# Side-chain changes in a minibinder against a cyanobacterial nucleotidyl transferase domain protein

The target is a polymerase nucleotidyl transferase domain-containing protein from Cyanobacteriota.

Target sequence: MIKPMTSTPLPLVTREALKVFTQRLVENFAPQKVILFGSQARGDARWDSDADILVVMRFEGSSFEQRLLMLEVGAPSFPVDLLLCKPEAAAQRYGWGDPFIREALDHGEILHG

Starting minibinder sequence: SPEEKILIYQIDDTLLNQIWSLKRIKRENPGSNLDDLIDKLIQIRKDIAKAAEKDFGVKDLDN

A model of the two together, with the target as the first chain:
Amino acid sequence: MIKPMTSTPLPLVTREALKVFTQRLVENFAPQKVILFGSQARGDARWDSDADILVVMRFEGSSFEQRLLMLEVGAPSFPVDLLLCKPEAAAQRYGWGDPFIREALDHGEILHG
Amino acid sequence: SPEEKILIYQIDDTLLNQIWSLKRIKRENPGSNLDDLIDKLIQIRKDIAKAAEKDFGVKDLDN
């Protein structure tokens, strides 16, 4: 068996880990969309790059508390930057030219929805 | 203006992600004393949400 001995460290974010995190979100929150964007979606991520994830869903109450709950329940094994929008807020921010929302919706990789 | 509202959302997203990072560090290091910092950041976020609604019409930081 031959393995690389001088390669860069293994990535913190893997497709398997993204699938597990996404499945936990879907099972617990029934989001409309889960979208990977940023360097992971473009294919230029470093080994230690975060995962940029947009979740589009309806929810009640505080966005802050909802995002923290989703991170606590999803329990990602990797660093994640989580954006959360109601569908109408995603559309509004897209219309304003919000660069993260536009990158996610125009160029992101759909993980669910 | 839309530009001001976009910046406010970006600040909130960044602040949330830093609070989560601190919560994760606290969970991974039970002896750490991060509660006061986390509580202060959460209060700052609440103050930003109030100002965003009052001064810029950004209602859904808390919805």

Every structure and every effect on binding described here is a computational prediction, not an experimental measurement.

## P2D and W20Y

The starting design serves as the first baseline. P2D and W20Y both alter its first helix, where P2 rests on target W96 and W20 lies against target L71 and E72. The calculation disfavors this variant, and the baseline stands. D2 still meets W96, while Y20 packs against L71 and hydrogen bonds to its backbone but loses E72. Binder N17 also loses its hydrogen bond to the target L82 backbone. The smaller ring may fit less well, although the effects of the two changes cannot be separated.

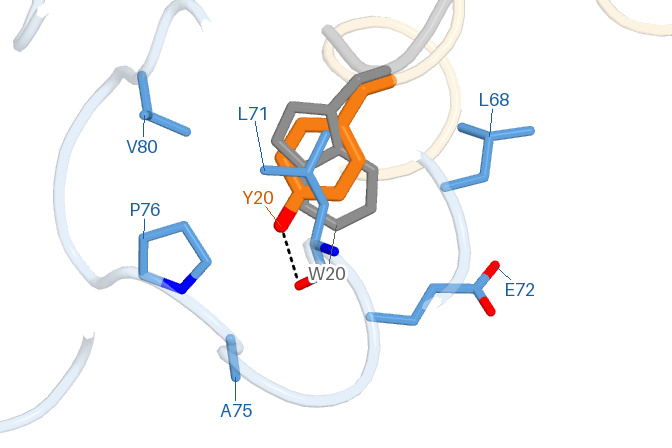
W20Y near target L68, L71 and E72, with the old side chain in gray, the new one in orange and target residues in blue. Dashes in these pictures mark polar contacts in a single prediction; some don't hold up in repeat predictions, and the text doesn't count them.

## D12E and K23L

Also in the first helix, D12E lengthens an acid that forms a salt bridge with target R67, and K23L replaces a lysine lying against target L68. Together they are expected to hurt, and are set aside. E12 keeps the salt bridge and L23 keeps the packing, so the contacts do not explain the result.

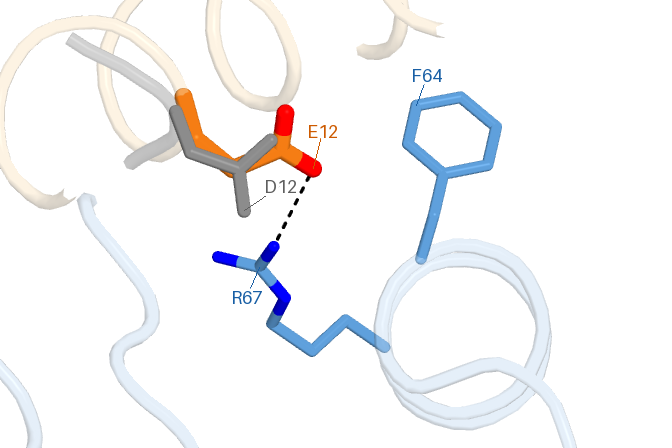
D12E beside target F64 and R67.

## L16F and I48V

L16F enlarges a first-helix leucine seated among target F64, R67 and L68, while I48V trims a second-helix residue that has no lasting contact with the target. The pair is predicted to be tolerated, with no clear gain, and the baseline is retained. F16 preserves the leucine's contacts and also reaches target L71; V48 remains off the interface. Either the added contact is worth little, or the smaller valine offsets it.

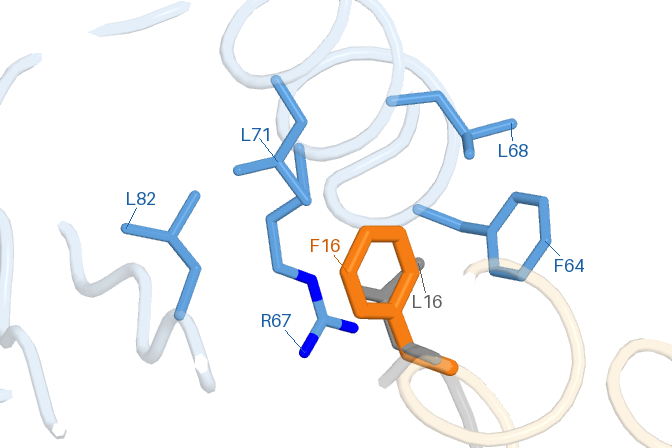
L16F among target F64, R67, L68 and L71.

## I6V and N63E

I6V shortens a first-helix residue that touches target W96 and D98. N63E alters the end of the binder's C-terminal tail, which only grazes the target around S62 and S63. This variant is expected to be a weaker binder and is dropped. V6 touches target D98 and P99 but leaves W96, and E63 makes a backbone-to-backbone hydrogen bond with target S63. Lost packing on the tryptophan may outweigh a bond made by a probably mobile terminus.

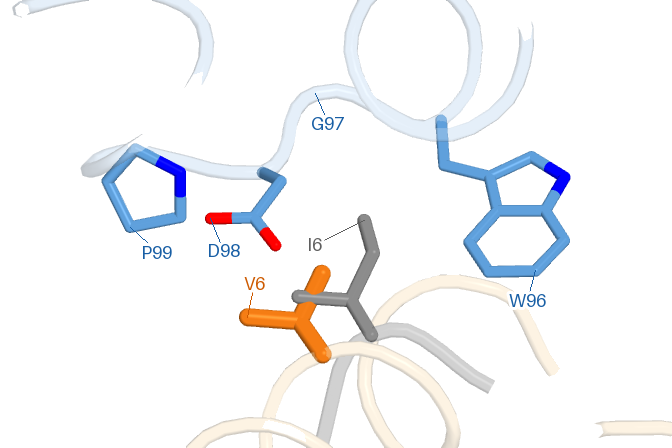
I6V beside target W96, D98 and P99.

## N17H and D62H

Binder N17, in the first helix, lies against target D81 and hydrogen bonds to the L82 backbone; binder D62, in the tail, brushes target G61, S62 and S63. Changing both to histidine is predicted to be very damaging, so the baseline holds. No reliable bound arrangement emerges. A plausible cause is that the bulkier ring at position 17 cannot fit where the amide meets the target strand.

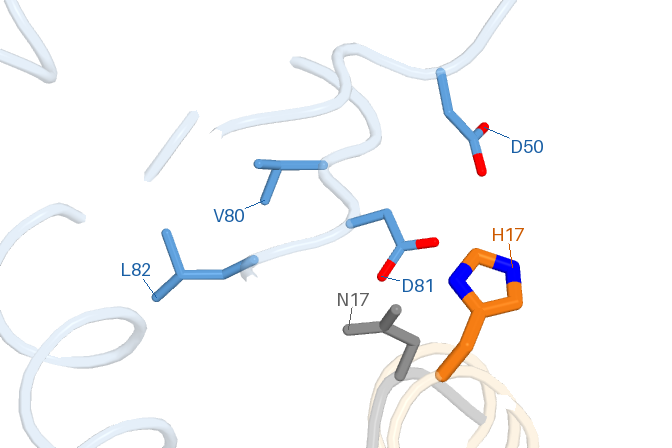
N17H with target V80, D81 and L82.

## W20F and N33D

W20F puts a smaller aromatic ring at the position facing target L71 and E72, and N33D alters a binder loop away from the interface. The variant is disfavored by the calculation and is not kept. F20 contacts target F64, R67, L68 and L71 but not E72, and binder R45 no longer sits near the like-charged target R67. Since relief of that repulsion does not rescue the variant, the reach of the indole may matter more.

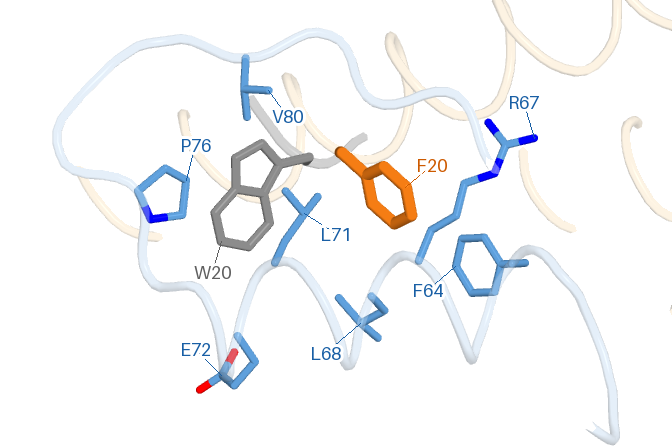
W20F among target F64, L68, L71 and E72.

## Q10M and D12P

In the first helix, Q10M replaces a glutamine resting on target F100, and D12P replaces the acid paired with target R67. These changes are expected to hurt, leaving the baseline in place. The binder cannot be positioned with confidence, so its new contacts are unknown. Proline is the likelier cause, because it removes the charge and interrupts the backbone hydrogen bonding of a helix.

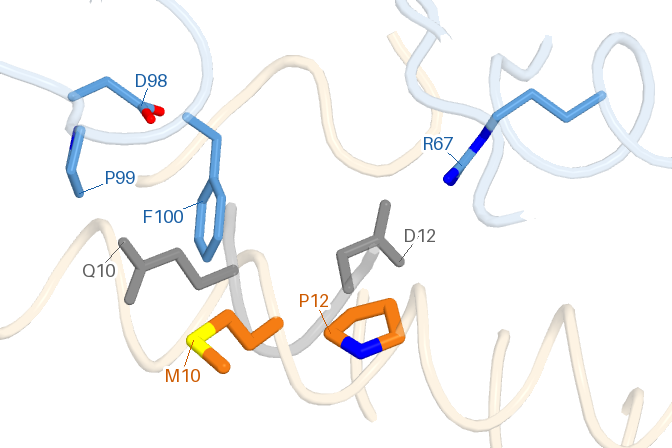
Q10M and D12P with target R67 and F100.

## D13Q and N17G

D13Q neutralizes a first-helix acid that forms salt bridges with target R67 and R93 and touches L83. N17G removes the side chain that meets target D81 and L82. The calculation rates the variant about level with the baseline, which stays. Q13 hydrogen bonds to R67 and still touches L83, whereas G17 makes no stable contact. Binder D62 settles against target S63, and binder I42 leaves target F64. Neither original side chain appears indispensable, though one change could be compensating for the other.

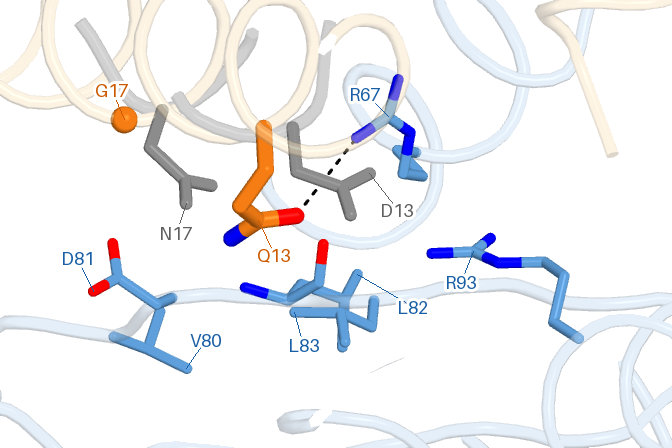
D13Q and N17G with target R67, D81, L82 and R93.

## L16I and K23R

L16I moves the branch point of the side chain facing target F64, R67 and L68, and K23R exchanges the lysine on target L68 for arginine. A weaker binder is expected, and neither change is retained. I16 no longer reaches L68, and R23 only skims target L68 and E72. Binder D12 loses its salt bridge to R67, although binder R45 also moves clear of that arginine. Poorer coverage of L68 and the missing ion pair are likely costs.

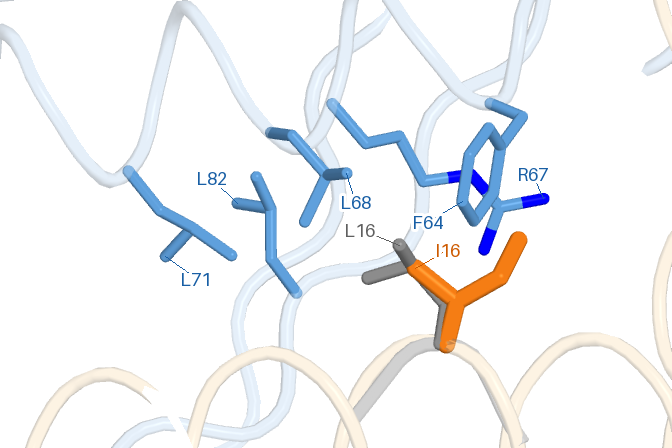
L16I among target F64, R67 and L68.

## K5R and Y9W

K5R and Y9W enlarge two first-helix residues that lean on target W96, with Y9 also touching target R93. The combination is predicted to be damaging and is discarded. R5 stays on W96, but W9 keeps only R93. Farther away, binder D13 loses its salt bridge to R93, N17 its hydrogen bond to target L82, and I42 its contact with target F64. Such scattered losses suggest that the added bulk shifts the whole binder.

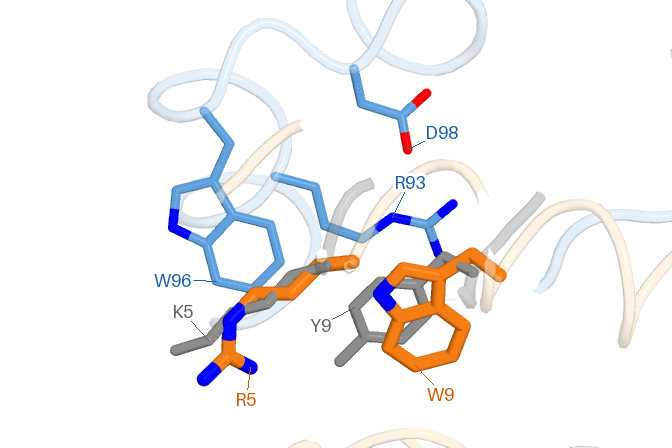
Y9W and K5R beside target R93 and W96.

## L16F and A51I

L16F again replaces the leucine among target F64, R67 and L68, now alongside A51I, at a second-helix site with no persistent target contact. The calculation favors this variant, and it becomes the baseline. F16 extends to target L71, binder W20 gives up target E72, and I51 stays off the interface. The phenyl ring plausibly fills the hydrophobic patch more completely. However, L16F brings no predicted gain when paired with I48V, so the second-helix change seems to matter too, perhaps through the binder's internal packing.

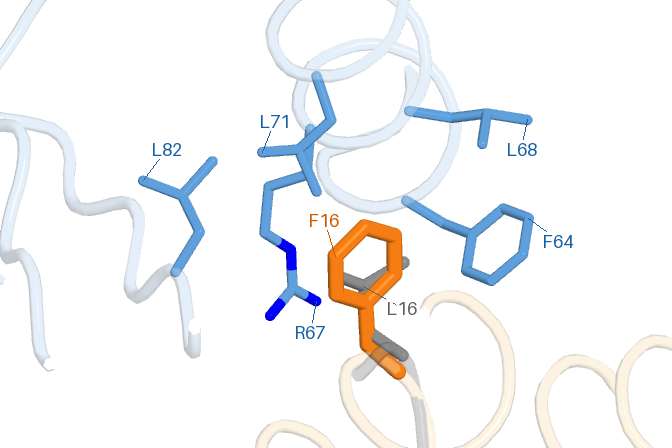
L16F with target F64, L68, L71 and L82.

## W20K and L61Y

In the new baseline, W20 lies on target L68 and L71, and the binder's tail residue L61 lightly touches target S63 and F64. W20K and L61Y together are expected to hurt severely and are not adopted. The model yields no dependable placement of the binder. Putting a charged, flexible lysine where a broad ring covers leucines is a likely cause, though the tyrosine may contribute.

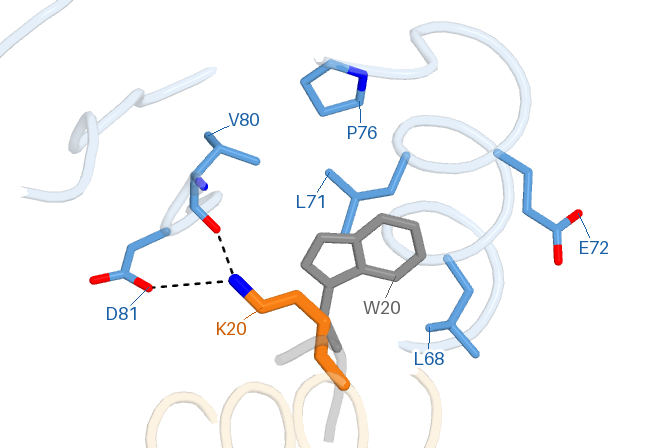
W20K with target L68, L71 and E72.

## F16I and N63I

F16I removes the ring spanning target F64, R67, L68 and L71, while N63I changes the terminal residue that skims the target near G61 and S62. This variant is disfavored by the calculation, and the baseline is unchanged. I16 retains only F64 and R67, and I63 has no stable contact. As with L16I, binder D12 and R45 both disengage from R67. Isoleucine, which branches next to the backbone, seems too short to reach the target leucines.

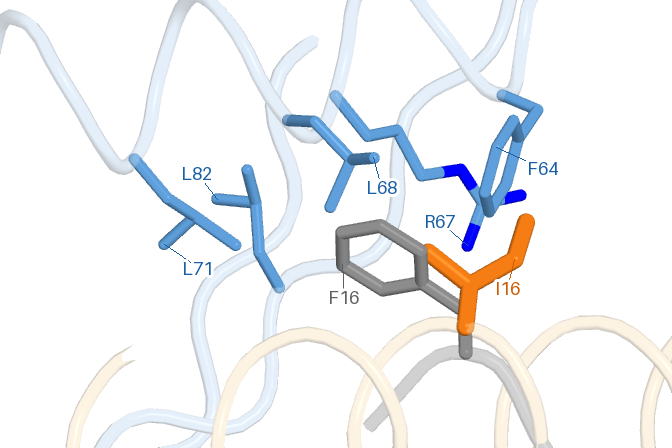
F16I among target F64, R67, L68 and L71.

## D13F and F16V

D13F puts a ring in place of the acid bridging target R67 and R93, and F16V takes one away from the patch around target L68 and L71. The result is expected to be a much weaker binder and is set aside. F13 lies against target D81, L82, L83 and F100, V16 touches only target F64 and R67, and binder L61 gains a backbone hydrogen bond to target S63. The new contacts apparently cannot make up for losing both the polar link to R67 and the packing on the leucines.

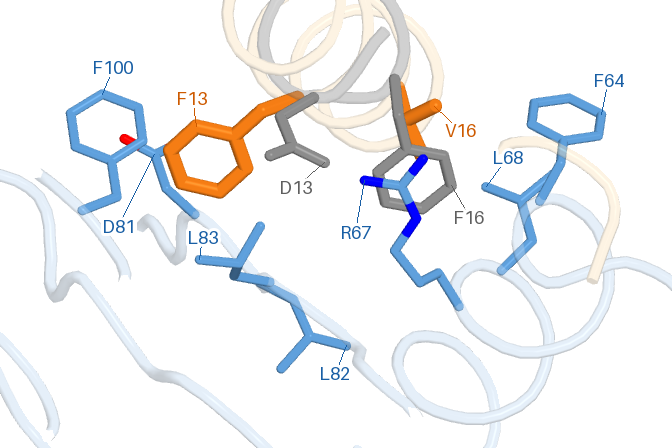
D13F and F16V with target F64, R67, L83 and F100.

## I6Y and D13E

I6Y enlarges the residue on target W96 and D98, and D13E lengthens the acid between target R67 and R93. The calculation strongly disfavors the pair, so the baseline remains. Y6 contacts target W96, P99 and F100. E13 keeps R67 and touches target L83, but loses R93 and approaches the negatively charged target D81. Binder N17 trades its usual strand contacts for a hydrogen bond to D81, and W20 regains target E72. Charge repulsion at position 13 and crowding at position 6 are both plausible causes.

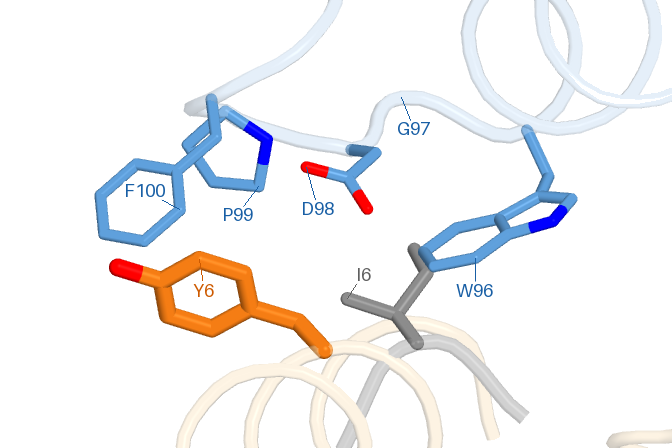
I6Y beside target W96, D98, P99 and F100.

## Y9Q and D62L

Y9Q replaces the ring that lies against target R93 and W96, while D62L alters a tail residue in glancing contact with target G61 and S62. These changes are predicted to be damaging and are not carried forward. Q9 holds only R93, L62 remains peripheral, and binder I6 picks up target G97. Both glutamine and tryptophan at position 9 lose W96, which suggests that tyrosine has a suitable shape to span this site.

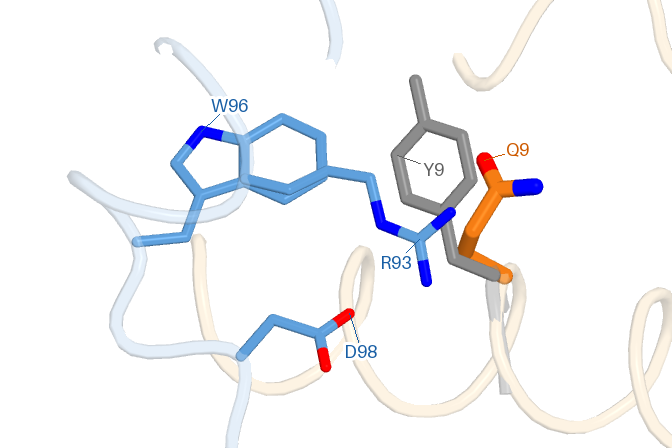
Y9Q beside target R93 and W96.

## F16I and D62E

F16I again replaces the ring on target F64, R67, L68 and L71, this time with D62E in the tail near target G61 and S62. The variant is expected to be a weaker binder, and the baseline stands. I16 loses L68 and L71, E62 hardly meets S62, and binder R45 moves away from R67. Isoleucine at position 16 is now disfavored alongside three different partner changes, making it the probable cause.

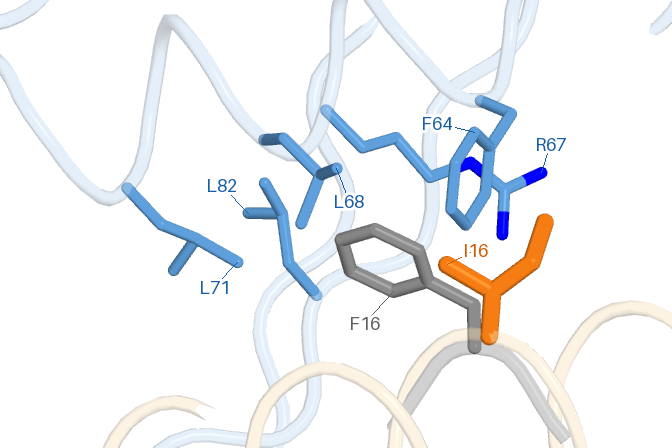
F16I with target F64, L68, L71 and L82.

## P2D and D12E

P2D replaces the proline resting on target W96, and D12E extends the acid paired with target R67. The combination is predicted to be advantageous and becomes the baseline. D2 now hydrogen bonds to W96 as well as packing against it, and E12 keeps the salt bridge. Binder I6 adds target G97, while W20 shifts from target L68 to E72.

The new hydrogen bond and the longer reach of glutamate may each help, but neither change is tested alone. Their earlier appearances in disfavored variants may reflect the accompanying W20Y and K23L, or the different baseline.

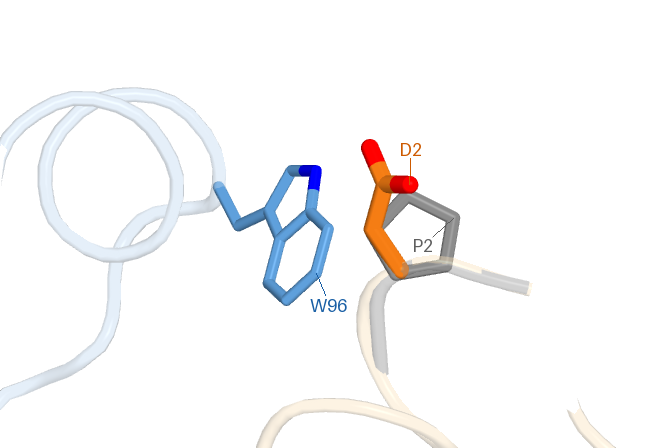
P2D beside target W96.

## N17V and K23W

N17V replaces the amide that meets target D81 and the L82 backbone, and K23W puts a large ring at the position touching target L68. This variant is expected to hurt binding greatly and is not kept. V17 still touches D81, but its side chain cannot hydrogen bond, and W23 leaves L68 to graze target E72. Because the variant containing N17G is predicted to be tolerated, the lost bond is unlikely to be the whole explanation. Valine's branched shape in a helix, or a poor fit of W23, may add to the cost.

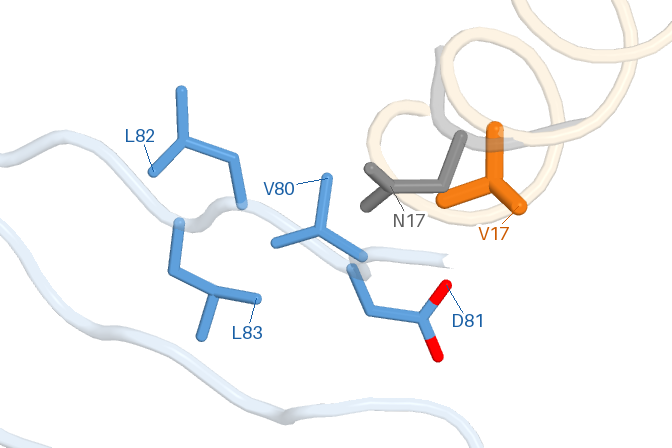
N17V with target D81, L82 and L83.

## The resulting design and what the target prefers

The best design carries P2D, D12E, L16F and A51I. It is expected to be a much stronger binder than the starting design, and its interface is modelled with confidence.

Final sequence: SDEEKILIYQIEDTLFNQIWSLKRIKRENPGSNLDDLIDKLIQIRKDIAKIAEKDFGVKDLDN

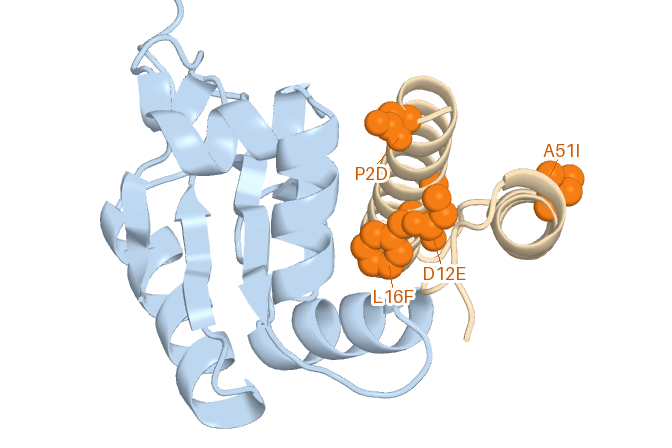
The whole final complex, with the target in pale blue, the binder in pale orange and the side chains changed by P2D, D12E, L16F and A51I as orange spheres.

The predictions favor an interface carried mainly by the binder's first helix, with large aromatic side chains over the hydrophobic patch of target F64, L68 and L71. Phenylalanine suits binder position 16 and tryptophan position 20, supported by I19, K23 and the second-helix residues I42 and R45. Variants with isoleucine or valine at 16, a smaller ring or lysine at 20, or any of the tested replacements for K23 are disfavored.

Toward target R67 and R93, the favored design presents glutamate at 12 and the shorter aspartate at 13. Glutamine at 13 is tolerated together with glycine at 17, whereas variants with glutamate or phenylalanine at 13, or proline at 12, fare poorly. Beside target D81 and L82, position 17 appears to suit asparagine and to accept glycine, but not histidine or valine.

Around target W96, the calculation favors a hydrogen-bonding aspartate at binder position 2, with K5, I6 and Y9 packed against the indole and Q10 on nearby target F100. Variants that enlarge or shrink positions 6 and 9 are disfavored. No variant with a tail change improves on its baseline, while isoleucine at 51 may help indirectly. Since every variant combines two changes, these preferences for individual positions remain inferences.